An arginine on one of the target's strands stands out at this site, offering both a positive charge and a long stem for two binder helices to lean on. The target is a DUF1934 domain-containing protein from Bacillota, and the binder is a 94-residue minibinder.

Target sequence: MCYNPIYKRTKILYNGEDRIIVEHCEIEIRTHTAGKVSLYRAKGLLETGGTGLCVTYPHEGETVVLRFEENVLVMERNSLSMRFERGEATKALIRAAGREGTLPLRTRYCALERSQDHHKITLKYELGDPAQKFILSIRIVPSSEER

Starting binder: NEKEKEDVVYLILKVIERIKNDDFQKAFAIFQLIKIVIKESENPIDLAEHFQKEFPKKFKEKVKAEPKSFTKDKVDWALDLQGKFANFYQELKQ

Structure prediction before any mutation:
């Protein structure tokens, strides 16, 4: 978990190097694969500071943690764990029905774009053997209150 | 064996549910896990043939039960998976 649950919305200002902001957010994930597009939306918690961010949101009864630091994206959920690092061959871990396995994972592009009103992660990767290409656009919009 | 066949059917149902809910990343990951389970099984050919029988059967049953949940894109995606599995099956038989 990349945030402290007792701090729903916190702005901590230091000399600019150790500032951590925790706030509610809305997340939108657009996925392109095999010529198909899907869209997922959720509400979550966003933690920003320095050069990174961390988003926590629900998906199908699981808590998903997305952590972006230094051009590396890590996605963690109980059933699926992935590390996206451009130029590196990594493994995805998949668990289902008491079985588990690892899959080859190759990242073609992984970048965070920050603006005043949102963050955007663009991700292109290939999973499995034979590999299947995935293109994700993850848009994260801070919100003032969750209700 | 019967346990392995039950596990594959259960995993098939998980793939179908992920397709229904637009979780194609996880659907594909579970599909790949099924191939691992088959390759490591007692009789890979027999288990692969079981998948080929059961996946289209379970998918058709699910679509018939929840037709509004399965758009053309989801049906096409499931058909694409079946094609990918047919290639895997042919490789196993070599």
């Amino acid at each position: 978990m990349c945030y402290n649950p007792i701090y729903k919305r916190t702005k901590i200002l230091y000399n600019g190097e150790d500032r951590i902001i925790v706030e509610h957010c809305e997340i939108e994930i657009r996925t392109h694969t095999a010529g198909k597009v899907s869209l997922y939306r959720a509400k979550g918690l966003l933690e920003t500071g320095g050069t990174g961010l961390c988003v926590t949101y629900p998906h199908e009864g699981e808590t998903v943690v997305l952590r972006f630091e230094e051009n590396v994206l890590v996605m963690e959920r109980n059933s699926l764990s992935m590390r996206f690092e451009r130029g590196e061959a990594t493994k995805a871990l998949i668990r289902a029905a008491g079985r588990e396995g690892t899959l080859p994972l190759r990242t073609r592009y992984c970048a965070l774009e920050r603006s005043q009103d949102h963050h955007k992660i663009t991700l292109k990767y290939e999973l499995g053997d034979p590999a299947q290409k995935f293109i994700l656009s993850i848009r994260i919009v801070p919100s003032s209150e969750e209700r | 064996n019967e346990k392995e066949k039950e596990d594959v059917v259960y995993l098939i149902l998980k793939v179908i549910e992920r397709i229904k809910n637009d979780d194609f990343q996880k659907a594909f990951a579970i599909f790949q896990l099924i191939k691992i389970v088959i390759k490591e099984s007692e009789n890979p050919i027999d288990l692969a043939e079981h998948f080929q029988k059961e996946f289209p059967k379970k998918f058709k049953e699910k679509v018939k039960a929840e037709p509004k949940s399965f758009t053309k894109d989801k049906v096409d995606w499931a058909l694409d998976l079946q094609g990918k599995f047919a290639n895997f099956y042919q490789e196993l038989k070599q």

Every structure and every effect on binding here is computed, not measured. Each step makes substitutions in the best design so far and is compared with it.

Binder A29, in helix 2, rests on target I94, while binder I36 grazes target G101, T102 and L103. Is a variant with A29Y and I36Q better, worse or the same?

Prediction: Far worse. The model cannot place the binder reliably. Tyrosine may be too large for the alanine's space, but neither substitution is tested alone.

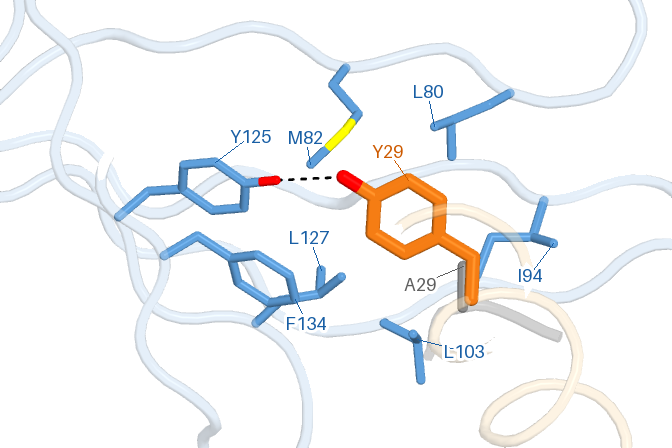
A29Y near target L80, M82 and I94, with the old side chain gray, the new one orange and target residues blue. The close-ups each come from a single predicted structure, whose polar contacts are dashed; the text counts only contacts that most of the models share.

Binder R18, in helix 1, forms a salt bridge with target E60, and binder W77, in helix 4, lies against target T33 and K36. What happens to binding with R18Y and W77F?

Prediction: Binding increases, and both substitutions carry forward. Each new ring keeps its predecessor's partners, though the salt bridge goes, and binder N21 gains a backbone hydrogen bond to target H59. The surfaces may fit more closely, but the credit cannot be divided.

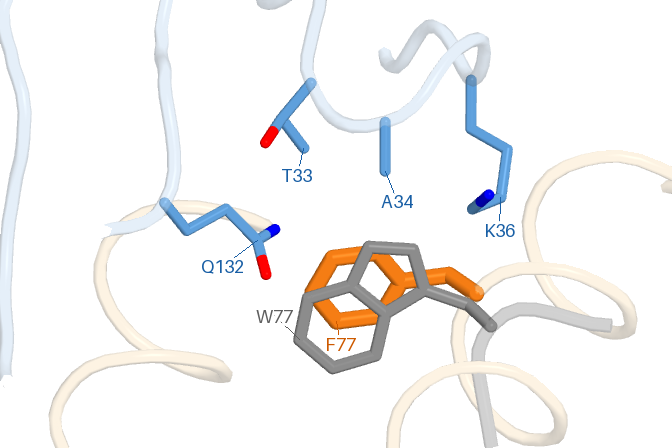
W77F beside target T33 and K36.

Binder L33, in helix 2, nestles among target I94, A96, R99 and E100. Does L33K improve binding?

Prediction: No, it binds far worse. The lysine hydrogen-bonds to the backbone of target E100 but loses the leucine's packing. A charge probably suits this partly nonpolar patch poorly.

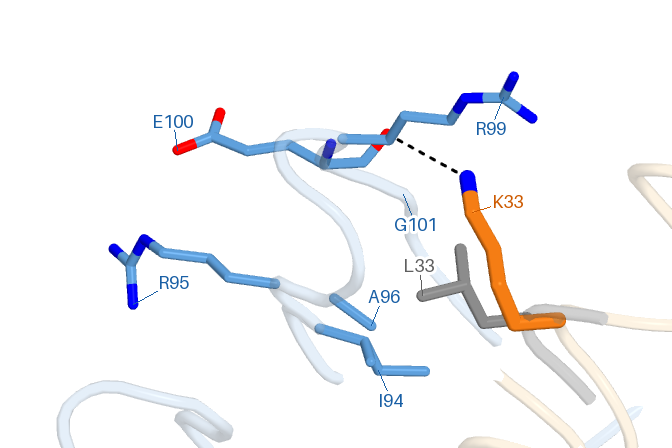
L33K among target I94, A96, R99 and E100.

In helix 1, binder L11 touches target A96 and A97, and binder N21 hydrogen-bonds to target H59 and E60. How does a variant with L11E and N21W compare?

Prediction: About the same, so it is not kept. Both new side chains only brush the target. Binder V8 now meets target R99 and binder K20 gains a backbone hydrogen bond to target E60, which may offset the losses.

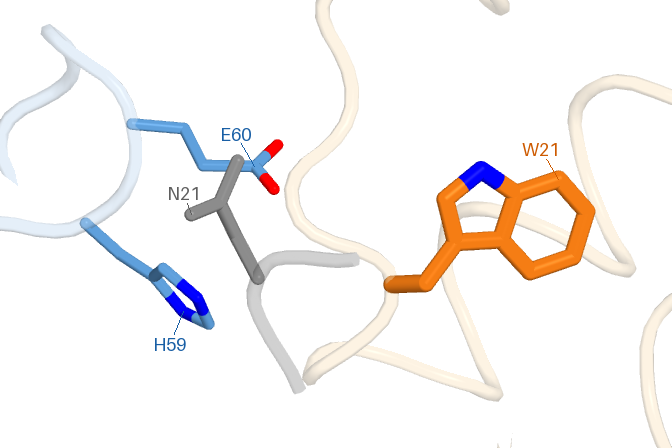
N21W near target H59 and E60.

Binder K84, in helix 4, only just reaches target Q132. What does K84Q do to binding?

Prediction: Binding increases, and K84Q joins the best design so far. The glutamine hydrogen-bonds to target Q132, plausibly because two amides can pair as donor and acceptor. Binder F24 also gains a backbone hydrogen bond to target S38.

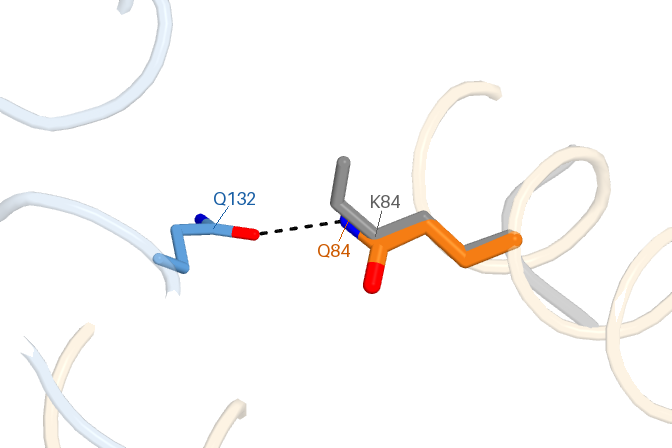
K84Q beside target Q132.

Binder D22, in the loop after helix 1, makes a backbone hydrogen bond to target S38 and touches target L39 and Y40. Does D22F bind better?

Prediction: No, it binds worse. The ring lies against target S38, and the earlier contacts vanish. Its bulk may shift the loop along the target's strand.

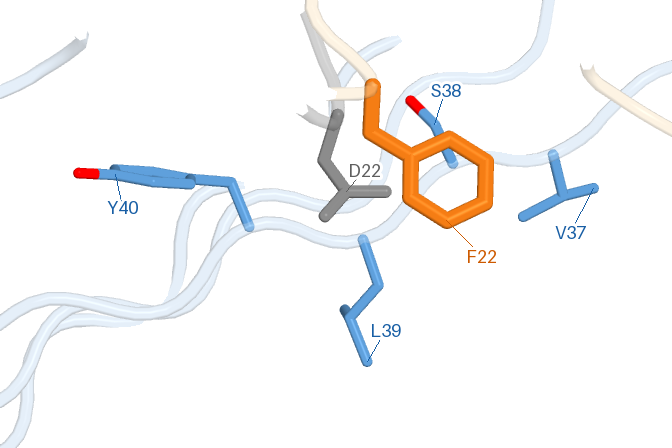
D22F alongside target S38, L39 and Y40.

Binder E4, early in helix 1, skims target R99. Is E4W better, worse or the same?

Prediction: About the same, and E4 stays. The tryptophan settles against target R99 while binder D7 stops doing so, which suggests one contact simply replaces another.

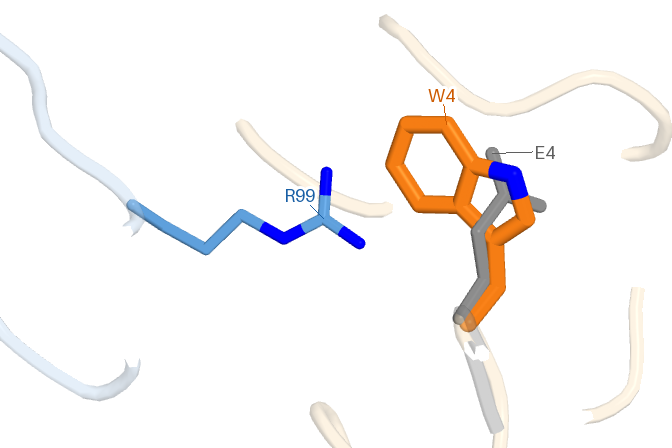
E4W beside target R99.

Binder K3, in helix 1, has no lasting target contact, while binder Q25, in helix 2, touches target M82 and hydrogen-bonds to target Y125. What happens with K3D and Q25I?

Prediction: Binding decreases. D3 also stays clear, and I25 meets target T31, M82, F134 and L136. That added packing may not repay the lost hydrogen bond, although an effect of K3D cannot be excluded.

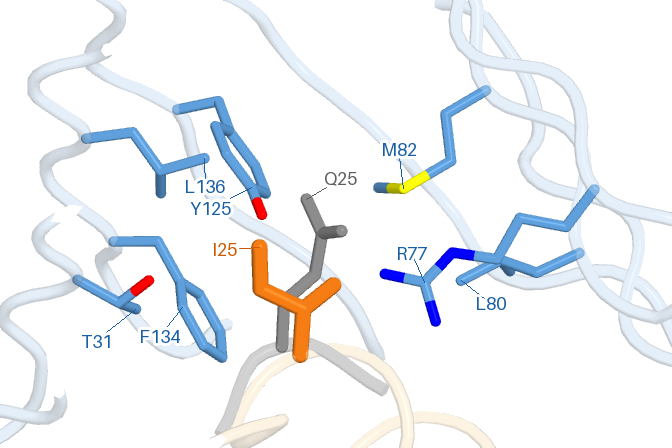
Q25I among target T31, M82, Y125, F134 and L136.

Binder N21 hydrogen-bonds to target H59 and E60. Binder D73, in helix 4, touches target K36 and hydrogen-bonds to the backbone of target V37. Do N21Q and D73Y together strengthen binding?

Prediction: No, it is far weaker. Q21 still touches target E60, Y73 hardly reaches its neighbours, and those hydrogen bonds are gone. Their loss is a likely cause, but this step cannot separate the substitutions.

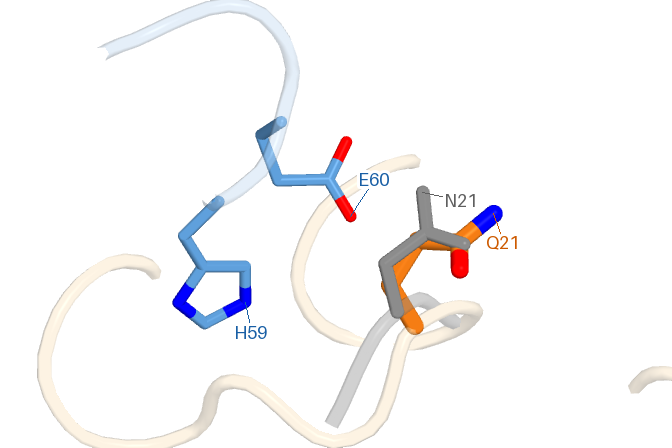
N21Q near target H59 and E60.

With binder N21 left in place, D73Y alone replaces the aspartate that meets target K36 and V37. Is that better, worse or the same?

Prediction: Far worse, so D73Y is enough for a large loss. The ring lies against target K36, V37 and S38 without the hydrogen bond. Binder N21 and D22 lose backbone hydrogen bonds too, suggesting that the bulk unseats that region.

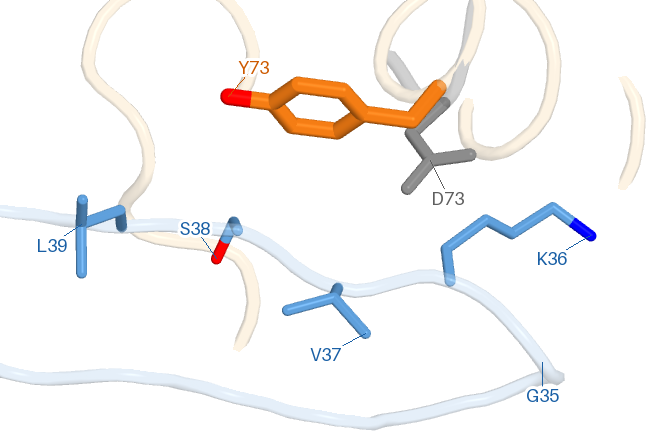
D73Y beside target K36, V37 and S38.

Binder N21 sits at the end of helix 1, bonded to target H59 and E60. What happens to binding with N21H?

Prediction: Binding stays roughly level, and N21 is retained. Histidine makes the same contacts, apparently standing in for the polar amide.

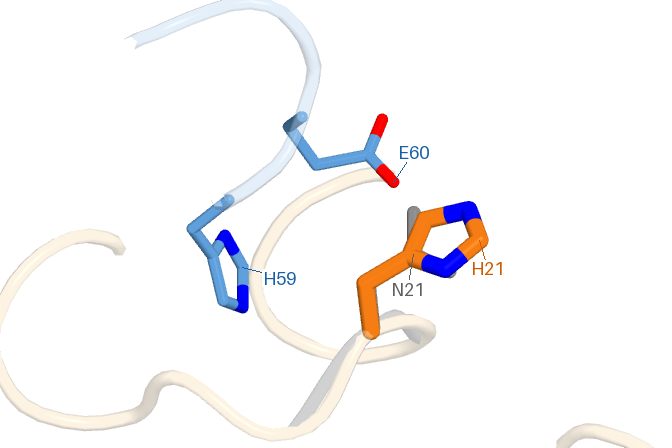
N21H near target H59 and E60.

Binder F28, in helix 2, presses against target L127, Q132 and F134. Does F28V help binding?

Prediction: No, it binds worse. Valine keeps target Q132 and F134 but misses L127, probably leaving this largely nonpolar surface less well covered.

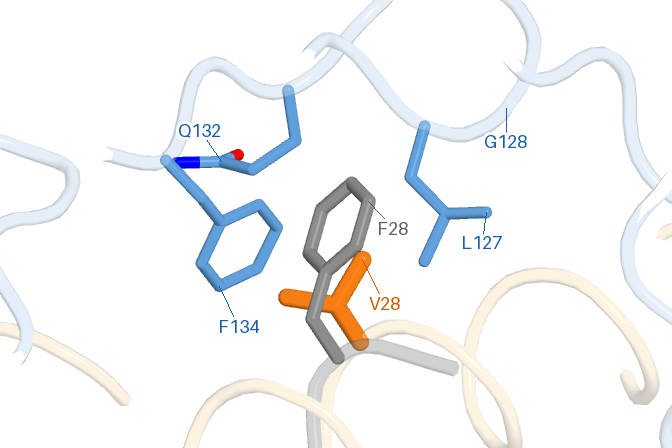
F28V among target L127, Q132 and F134.

Binder Y10, in helix 1, rests on target A97, and binder D73 engages target K36 and V37. How does a variant with Y10E and D73N compare?

Prediction: Worse. Both replacements keep those contacts, so these do not explain the result. Losing the aromatic ring, or the negative charge near target K36, might matter.

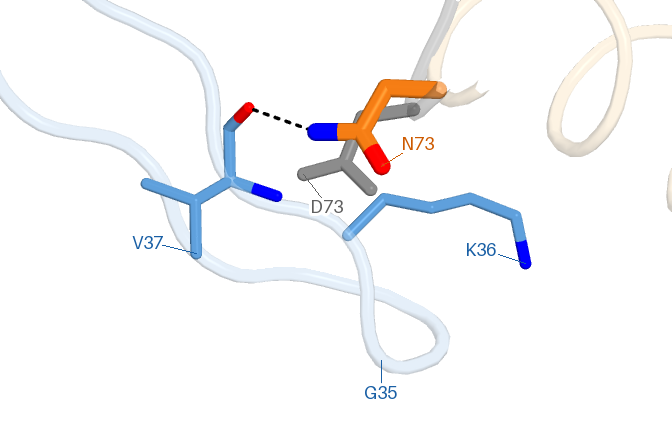
D73N beside target G35, K36 and V37.

Binder F28 touches target L127, Q132 and F134, and binder F77 touches target T33 and K36. What happens when F28Y and F77Y add a hydroxyl to each ring?

Prediction: Binding changes little, and both phenylalanines stay. Y28 hydrogen-bonds to the backbone of target P130 but leaves F134. Y77 switches to target A34 and Q132, hydrogen-bonding to the latter. The new bonds may just balance the lost contacts.

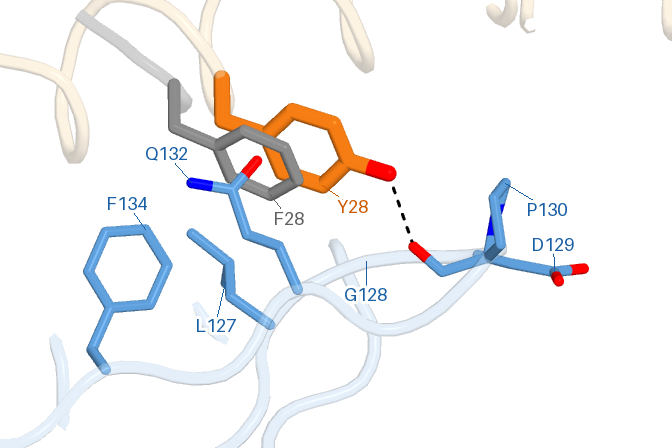
F28Y near target L127, P130, Q132 and F134.

Binder Y18 lies against target H59 and E60. Does Y18H bind better?

Prediction: No, binding stays about the same, and Y18 remains. Histidine gives up target H59 but adds a hydrogen bond to target E60, seemingly an even exchange.

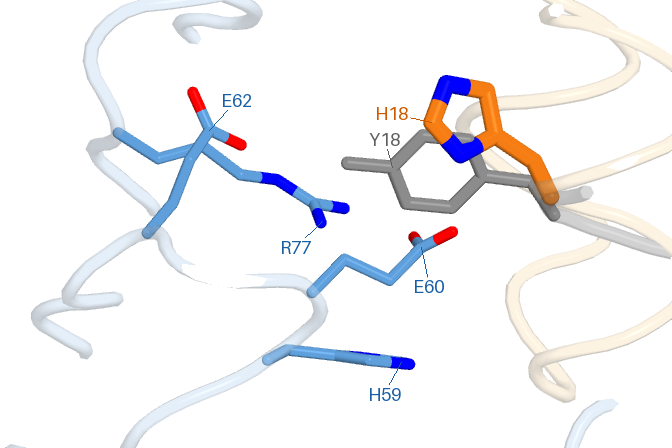
Y18H near target H59 and E60.

Binder V37, in helix 2, leans on target R99. Is V37D better, worse or the same?

Prediction: Far worse. The aspartate keeps the contact and even forms a salt bridge with target R99, while binder K26 and A29 lose contacts with target I94 and L80, respectively. Stripping water from the new charge may cost more than the bridge returns, and aspartate is also a poor helix former.

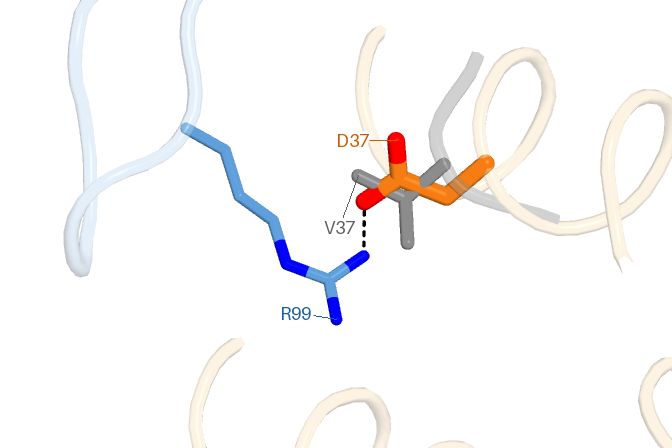
V37D beside target R99.

The best design overall carries R18Y, W77F and K84Q. It is predicted to bind far better than the start, with a confidently modelled interface.

Final binder: NEKEKEDVVYLILKVIEYIKNDDFQKAFAIFQLIKIVIKESENPIDLAEHFQKEFPKKFKEKVKAEPKSFTKDKVDFALDLQGQFANFYQELKQ

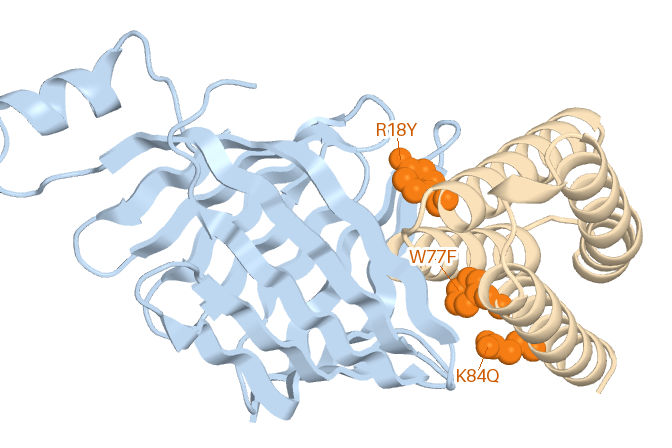
The final complex, with the target pale blue, the binder pale orange and the side chains changed from the start as orange spheres.

What does this target want from a binder? The predictions favor a nonpolar face on helix 2: an aromatic ring at 28 against target L127, leucine at 33 against target I94 and A96, valine at 37 against target R99, and probably a small residue at 29. Around it they favor compact polar side chains: asparagine or histidine at 21 for target E60, aspartate at 22 and 73 along the target strand from K36 to Y40, glutamine at 84 for target Q132, and perhaps glutamine at 25 for target Y125. Tyrosine at 18 and phenylalanine at 77 are favored as a pair, with histidine about as good at 18.

The predictions argue against lysine at binder position 33, aspartate at 37, bulky rings at 22 or 73, and shrinking 28 to valine. An extra salt bridge or hydrogen bond does not ensure better predicted binding, so each is best weighed against the contacts it displaces.